# Replacements in a minibinder against glycine cleavage system H protein 1

The surface covered by the binder was an acidic stretch of glycine cleavage system H protein 1 from Clostridia. It ran across several strands and their adjoining loops to a helical segment, with a few aromatic and aliphatic side chains among the carboxylates.

Target sequence: MKVLEDLYYSKDHVWVKVEGDKAYIGITDYAQDSLGDAEYIELPEVGTEFTAGDVLGVIESAKAASDVYIPVDGEVIEVNNAVAEDPSLVNSDPYGSWLVAVRLKDKAQVEKLMKAEEYKKFLET

Starting binder, a helical miniprotein of 82 residues: YRELIRRLSRSGRRLLREFALLMGERSRSGGKPSPASAERGRRLRARVREQYGPEERKLLWKLFTAAVRAAAAGAIARFLAQ

In silico complex, binder last:
């Protein structure tokens, strides 16, 4: 399973890429492989406010339905409509297929997430 | 998407109507569904899985998403209610 070095990872297989006070959020290569061929993605609207642990969206495949848990507090400032219109992008390019961008409320929350090496060890358990 | 909607079966049109209503409710509620709306969404998606094969579902979801995004969710629901 591919794991990129410059991202943060949650135990729910959500990656976070920080750019200043903004963070892009998506699912990992492990998550898309486990889910199977994505058929439908439901995403929030711009302006939605989340607390860490909330469900930010849903990804459904023929095999399973998976809630996507946001690992940080934030307000949605961008939604990737291209991915919502073509869910297979999360399978072919999970790290390029961000789901939402949020304005972070507390950057310290990101520091509590796993870096690539920790996430690789997590996947082995 | 009007042409694609006309090609839906009666049950497909009912599913599109329900989908449009749920998306409108979510939009009016600040982008998050209520627990009741979330349950209705899960039931809707289960009905689609039961009634349509894998290739049909992919097309159906593309159609549903495009139809709701291209037009206001309330406008589509109002049309289907007629």
């Amino acid at each position: 399973m591919k794991v990129l070095e410059d991202l943060y990872y949650s135990k729910d297989h959500v990656w976070v890429k920080v750019e200043g006070d903004k963070a892009y959020i998506g699912i990992t290569d492990y998550a898309q492989d486990s889910l199977g061929d994505a058929e439908y993605i439901e995403l929030p609207e711009v302006g939605t406010e989340f607390t860490a642990g909330d469900v930010l969206g849903v990804i459904e495949s023929a095999k399973a339905a998976s809630d996507v848990y946001i690992p940080v507090d934030g307000e949605v400032i961008e939604v990737n409509n291209a991915v919502a219109e073509d869910p297979s992008l999360v399978n072919s390019d999970p790290y390029g297929s961000w789901l939402v961008a949020v304005r972070l409320k507390d950057k310290a929350q990101v520091e509590k997430l796993m870096k690539a090496e920790e996430y690789k060890k997590f996947l082995e358990t | 998407y009007r042409e694609l909607i006309r090609r839906l079966s009666r049950s497909g049109r009912r599913l599109l109507r329900e989908f449009a209503l749920l998306m409108g409710e979510r939009s009016r509620s600040g982008g998050k569904p209520s627990p009741a709306s979330a349950e209705r969404g899960r039931r809707l998606r289960a009905r689609v899985r039961e009634q349509y094969g894998p290739e049909e579902r992919k097309l159906l979801w593309k159609l549903f998403t495009a139809a709701v995004r291209a037009a206001a969710a309330g406008a589509i629901a109002r049309f289907l209610a007629q």

All structures and binding outcomes described here came from computation, and none was measured. A script chose the replacements, and each round was built on and compared with the best design so far, called the current lead.

## Round 1: S27N and R45E

S27N put an amide in the binder's second helix, and R45E reversed a charge in its third. The starting design could not be placed reliably on the target, so neither Ser27 nor Arg45 had a known partner.

The variant ranked lower, and its placement was also uncertain. Swapping a base for an acid may have suited this acidic target poorly, but the two replacements could not be judged separately.

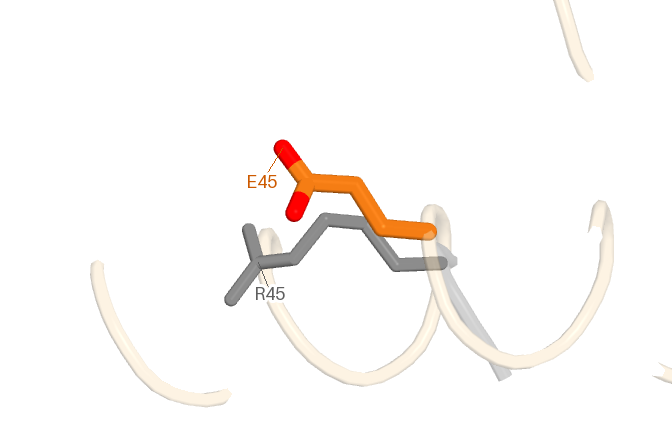
R45E, with the old binder laid onto the new pose and no target residue near enough to draw; close-ups show old side chains in gray, new ones in orange and target residues in blue. Only one of the repeated predictions is pictured each time, with dashes for its possible hydrogen bonds; the discussion ignores those that don't recur across predictions.

## Round 2: R45H and K62R

R45H put a shorter, mostly neutral ring in the binder's third helix, while K62R kept a positive charge in the fourth. No contacts could be assigned to Arg45 or Lys62.

Predicted affinity fell, and no dependable pose emerged. Both variants at position 45 had given up arginine's charge and reach, a possible common cause, though each carried a second change.

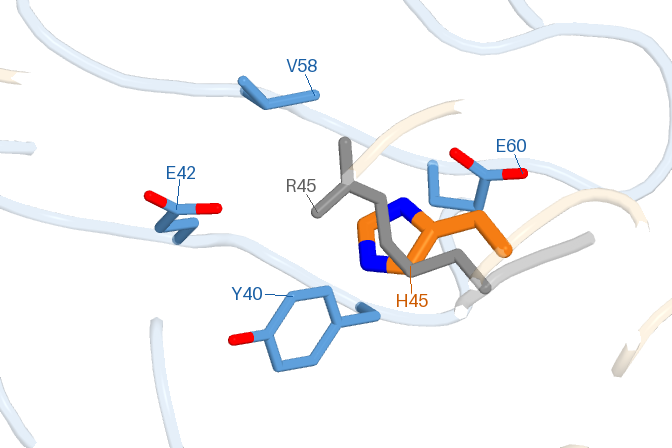
R45H shown with target Tyr40, Glu42, Val58 and Glu60.

## Round 3: G30Y and R57M

G30Y placed an aromatic ring in the loop after the binder's second helix, and R57M removed a charge from the fourth helix. What Gly30 and Arg57 touched was unknown.

The pair was predicted to weaken binding, and the pose stayed unresolved. Either reduced loop flexibility or the lost charge could have been responsible.

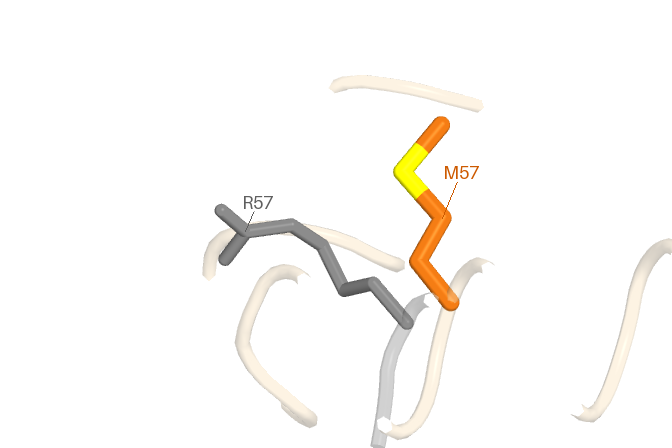
R57M, with the old binder laid onto the new pose and no target residue within drawing range.

## Round 4: R49A

R49A trimmed Arg49, a residue of the binder's third helix with no established partner, to a methyl group.

This design ranked lower than the current lead and still lacked a trustworthy pose. Because the replacement came alone, it suggested that the arginine was useful, perhaps for its attraction to target carboxylates.

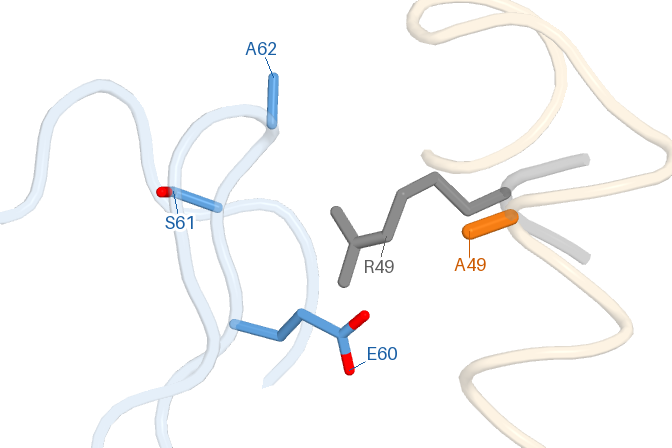
R49A shown with target Glu60, Ser61 and Ala62.

## Round 5: K62N

K62N exchanged Lys62 in the binder's fourth helix, whose contacts were unknown, for a short neutral amide.

Predicted affinity fell, with the binder's position still in doubt. Asparagine favors helices less than lysine does and carries no charge, so either property may have mattered. Charge alone could not explain round 2, where the arginine at this position came with another change.

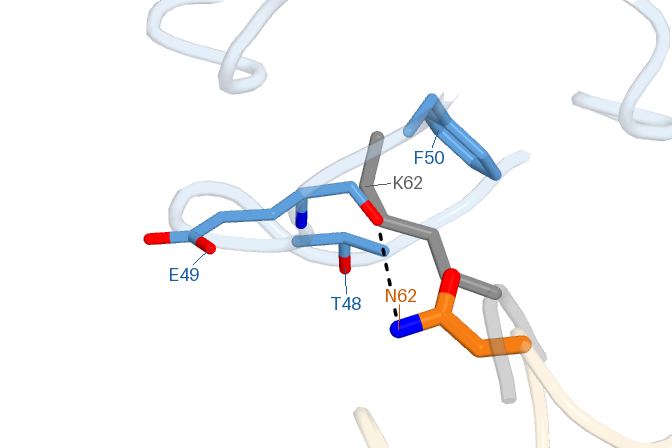
K62N, with the old binder laid onto the new pose, shown with target Thr48, Glu49 and Phe50.

## Round 6: R26E

R26E turned Arg26 in the binder's second helix into an acid. The arginine had no assignable contact in the starting design.

The reversal was predicted to weaken binding. No reliable interface appeared, although losing a cation and adding a carboxylate was plausibly unfavorable against an acidic surface.

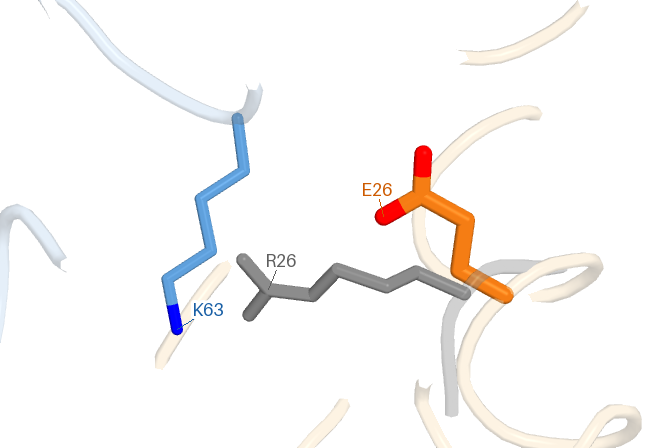
R26E, with the old binder laid onto the new pose, shown with target Lys63.

## Round 7: K58R and R69E

Both replacements lay in the binder's fourth helix, where K58R conserved a charge and R69E reversed one. Partners for Lys58 and Arg69 could not be identified.

The result ranked lower and gave no firm pose. The reversal was the more drastic chemistry, but this round did not isolate it.

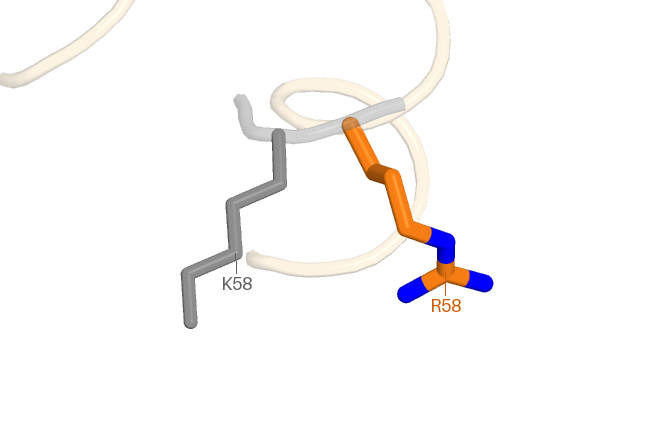
K58R, with the old binder laid onto the new pose and no target residue close enough to show.

## Round 8: R49S and P54Y

R49S put a small hydroxyl side chain in the binder's third helix, and P54Y put an aromatic ring early in the fourth. Neither Arg49 nor Pro54 had defined contacts.

Predicted affinity fell, and the placement remained unreliable. This agreed with round 4 in suggesting that a small neutral residue served poorly at position 49, though the tyrosine may also have contributed.

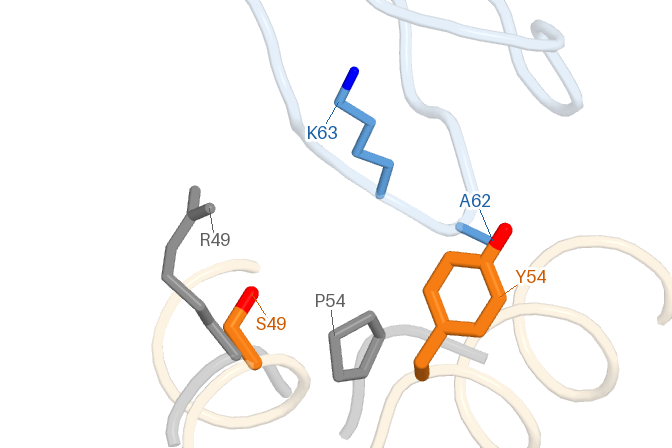
R49S and P54Y, with the old binder laid onto the new pose, shown with target Ala62 and Lys63.

## Round 9: R45H and R57Y

R45H and R57Y exchanged arginines in the binder's third and fourth helices for aromatic side chains. Neither arginine had a known partner.

Together they were predicted to weaken binding, and the pose was again uncertain. Every variant at either position had removed a positive charge and ranked lower, a suggestive pattern drawn entirely from paired replacements.

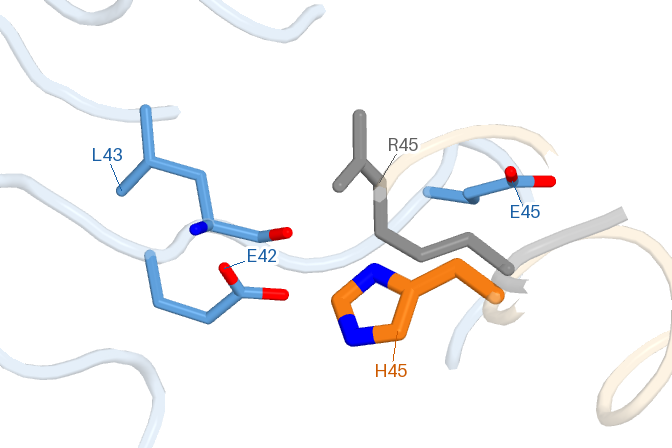
R45H, with the old binder laid onto the new pose, shown with target Glu42, Leu43 and Glu45.

## Round 10: K32R

K32R swapped one long cation for another in the loop between the binder's second and third helices. The contacts of Lys32 were undetermined.

Predicted affinity was essentially unchanged, and the starting design remained the current lead. Keeping the charge may have made the swap neutral, but the pose was too uncertain to tell.

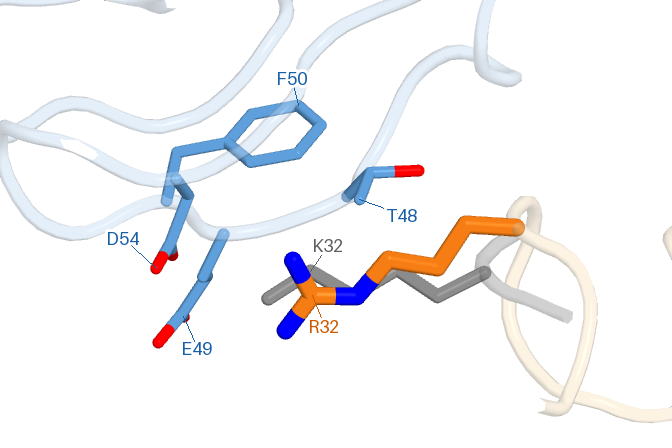
K32R shown with target Thr48, Glu49, Phe50 and Asp54.

## Round 11: R40E and Q51V

In the binder's third helix, R40E reversed a charge and Q51V replaced a polar side chain with a branched hydrophobic one. Nothing could be said of what Arg40 or Gln51 touched.

The variant ranked far higher and became the current lead, carrying both replacements forward. Neither Glu40 nor Val51 of the binder held a consistent contact with the target, so direct interactions did not explain the gain. One or both may have helped the binder's own fold, for example by easing repulsion within an arginine-rich helix.

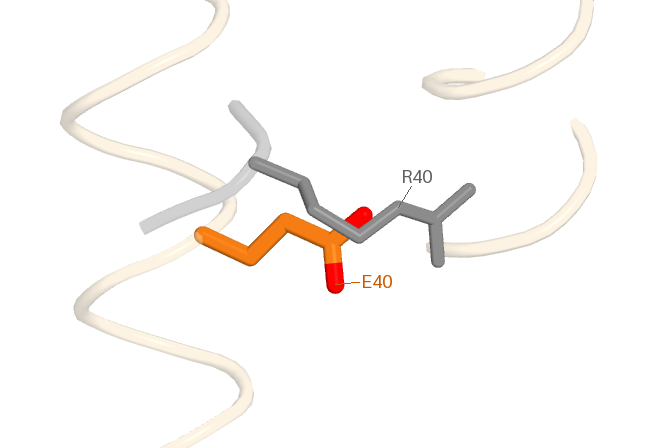
R40E, with no target residue near enough to be drawn.

## Round 12: P35R

P35R replaced Pro35, near the start of the binder's third helix, with a flexible, positively charged residue. The proline had no persistent contact with the target.

Predicted affinity rose sharply, and this design became the current lead. Arg35 made no lasting contact either, but interactions appeared elsewhere. Binder Phe19 packed against target Glu42, binder Arg26 hydrogen-bonded to the backbone of target Leu43, and binder Ala72 rested against target Glu45. The effect was probably indirect, perhaps through a freer backbone that let the helices settle or through added long-range attraction.

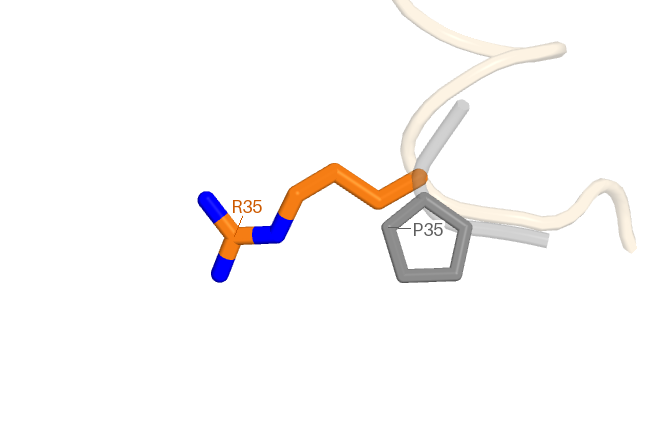
P35R, with no target residue within drawing range.

## Round 13: A71R

A71R introduced a long cation into the binder's fourth helix, where Ala71 only grazed target Glu45.

The design ranked lower and was set aside. Arg71 formed no stable contact, despite the nearby acid. Binder Phe19 lost its packing on target Glu42, and binder Arg26 and Lys32 lost their hydrogen bonds to the backbone of target Leu43 and Glu49, respectively. The larger side chain may have disturbed the fit of the helices.

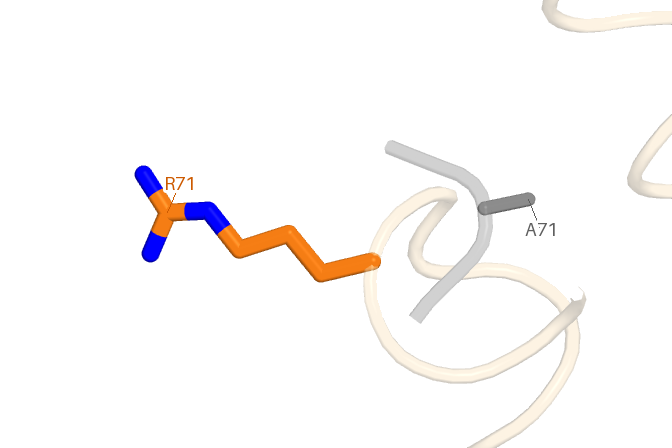
A71R, with the old binder laid onto the new pose and no target residue close enough to show.

## Round 14: F19N and F64W

F19N made a residue of the binder's second helix small and polar, while F64W enlarged a ring in the fourth. Phe19 had packed against target Glu42, and Phe64 against target Tyr40.

The pair was predicted to weaken binding greatly. Trp64 still lay against target Tyr40, but Asn19 no longer engaged the target, and binder Arg26 lost its hydrogen bond to the target Leu43 backbone. Losing the phenyl ring's packing seemed the likelier cause, although crowding by tryptophan could not be excluded.

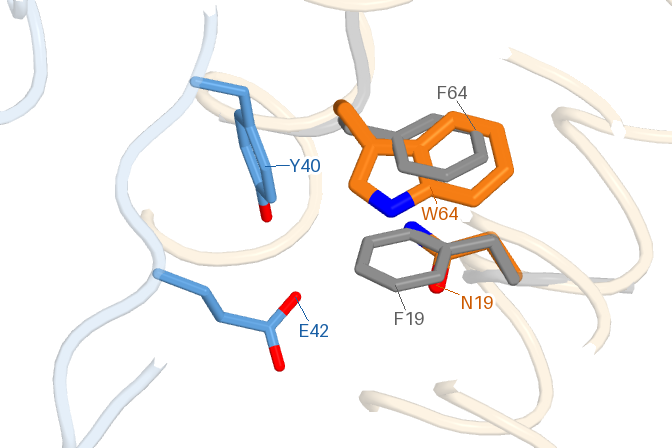
F64W and F19N shown with target Tyr40 and Glu42.

## Round 15: R26S

R26S shortened Arg26 in the binder's second helix. The arginine had formed a salt bridge with target Glu42 and a hydrogen bond to the backbone of target Leu43.

Predicted affinity fell steeply. Ser26 kept neither interaction, and packing was also lost between binder Phe19 and target Glu42, binder Thr65 and target Ala84, and binder Arg69 and target Asn81. New packing of binder Val68 on target Glu42 did not compensate. Arginine can reach a carboxylate and a backbone carbonyl at once, so it probably anchored the pose. Neither serine nor the glutamate of round 6 could do that.

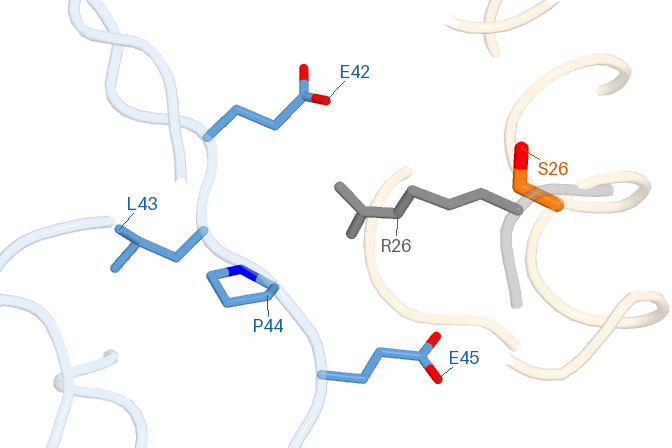
R26S shown with target Glu42, Leu43, Pro44 and Glu45.

## Round 16: M23Y and R69Q

M23Y added a ring to the binder's second helix, where Met23 had brushed target Glu42. R69Q neutralized Arg69 in the fourth helix, which had packed on target Asn81 and formed a salt bridge with target Glu85.

This variant ranked far lower than the current lead. Tyr23 made only glancing contact with target Glu45, as did Gln69 with target Asn81, Ala84 and Glu85. The Phe19 packing and the Arg26 and Lys32 hydrogen bonds to the target backbone were lost as well. Removing the salt bridge was a plausible cause, consistent with round 7, but the tyrosine's bulk could also have shifted the binder.

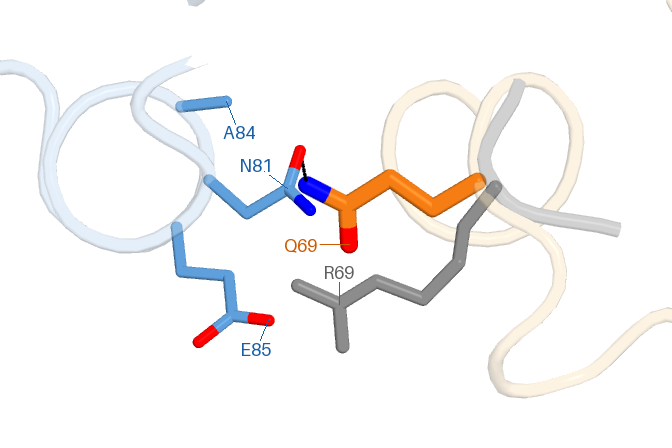
R69Q shown with target Asn81, Ala84 and Glu85.

## Round 17: S27R and T65Y

S27R and T65Y enlarged small hydroxyl-bearing residues in the binder's second and fourth helices. Ser27 had hydrogen-bonded to target Glu45, and Thr65 had packed against target Ala84.

The combination was predicted to weaken binding substantially. Arg27 merely skimmed target Glu45. Tyr65 packed on target Ala84 and Glu85 and hydrogen-bonded to the latter, and binder Val68 gained packing on target Glu42. However, binder Phe19, Arg26 and Lys32 lost the same contacts as in round 16. One or both larger residues may have displaced the binder, outweighing the local gains.

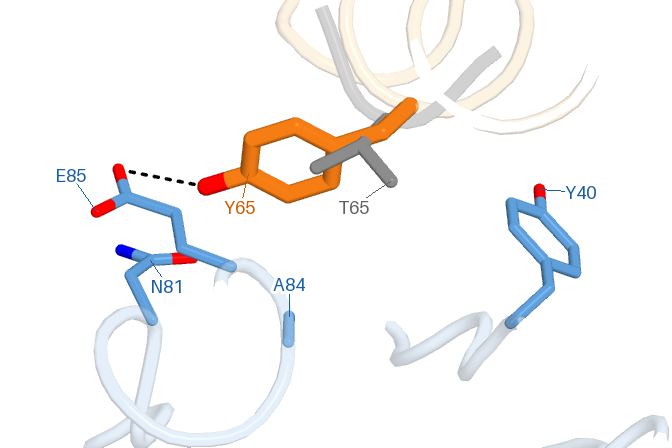
T65Y shown with target Tyr40, Asn81, Ala84 and Glu85.

## The resulting design

The best design overall came from round 12 and carried P35R, R40E and Q51V. It ranked far higher than the start and had a confidently predicted interface, although none of its replaced residues held a steady contact with the target.

Final binder sequence: YRELIRRLSRSGRRLLREFALLMGERSRSGGKPSRASAEEGRRLRARVREVYGPEERKLLWKLFTAAVRAAAAGAIARFLAQ

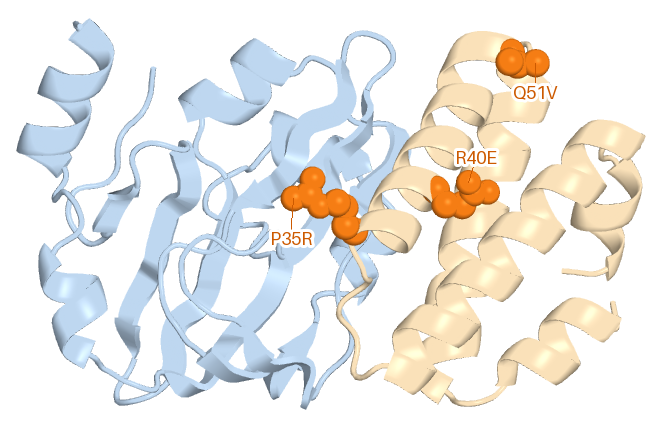
The final complex, with the target in pale blue, the binder in pale orange and the side chains that differ from the start as orange spheres.

## What this target wants from a binder

The predictions favored long cations placed to meet particular carboxylates. The best-supported case was binder Arg26, spanning target Glu42 and the Leu43 backbone. Binder Arg45 formed salt bridges with target Glu42 and Glu60 while packing on target Tyr40, Val58 and Glu60. Binder Arg49 paired with target Glu60, binder Arg57 with target Glu39, and binder Arg69 with target Glu85. In the loop, binder Lys32 reached target Asp54, Phe50 and the Glu49 backbone. Of these positions, only 26, 32 and 49 were changed on their own.

Aromatic residues supplied much of the modelled packing. Binder Phe19 lay on target Glu42 and binder Phe64 on target Tyr40, while binder Trp61 covered target Glu39, Tyr40 and Glu60 and hydrogen-bonded to that Glu39. Small residues appeared to suit the close approaches, with binder Ser27 and Ala72 at target Glu45 and binder Thr65 at target Ala84.

The predictions argued against shortening, neutralizing or reversing the interface arginines, and against arginine at binder position 71. Paired replacements also cast doubt on losing the ring at binder position 19 and on added bulk at 23, 27, 64 and 65. Positive charge was not favored everywhere, and both large gains in predicted affinity came from third-helix positions that made no steady contact with the target.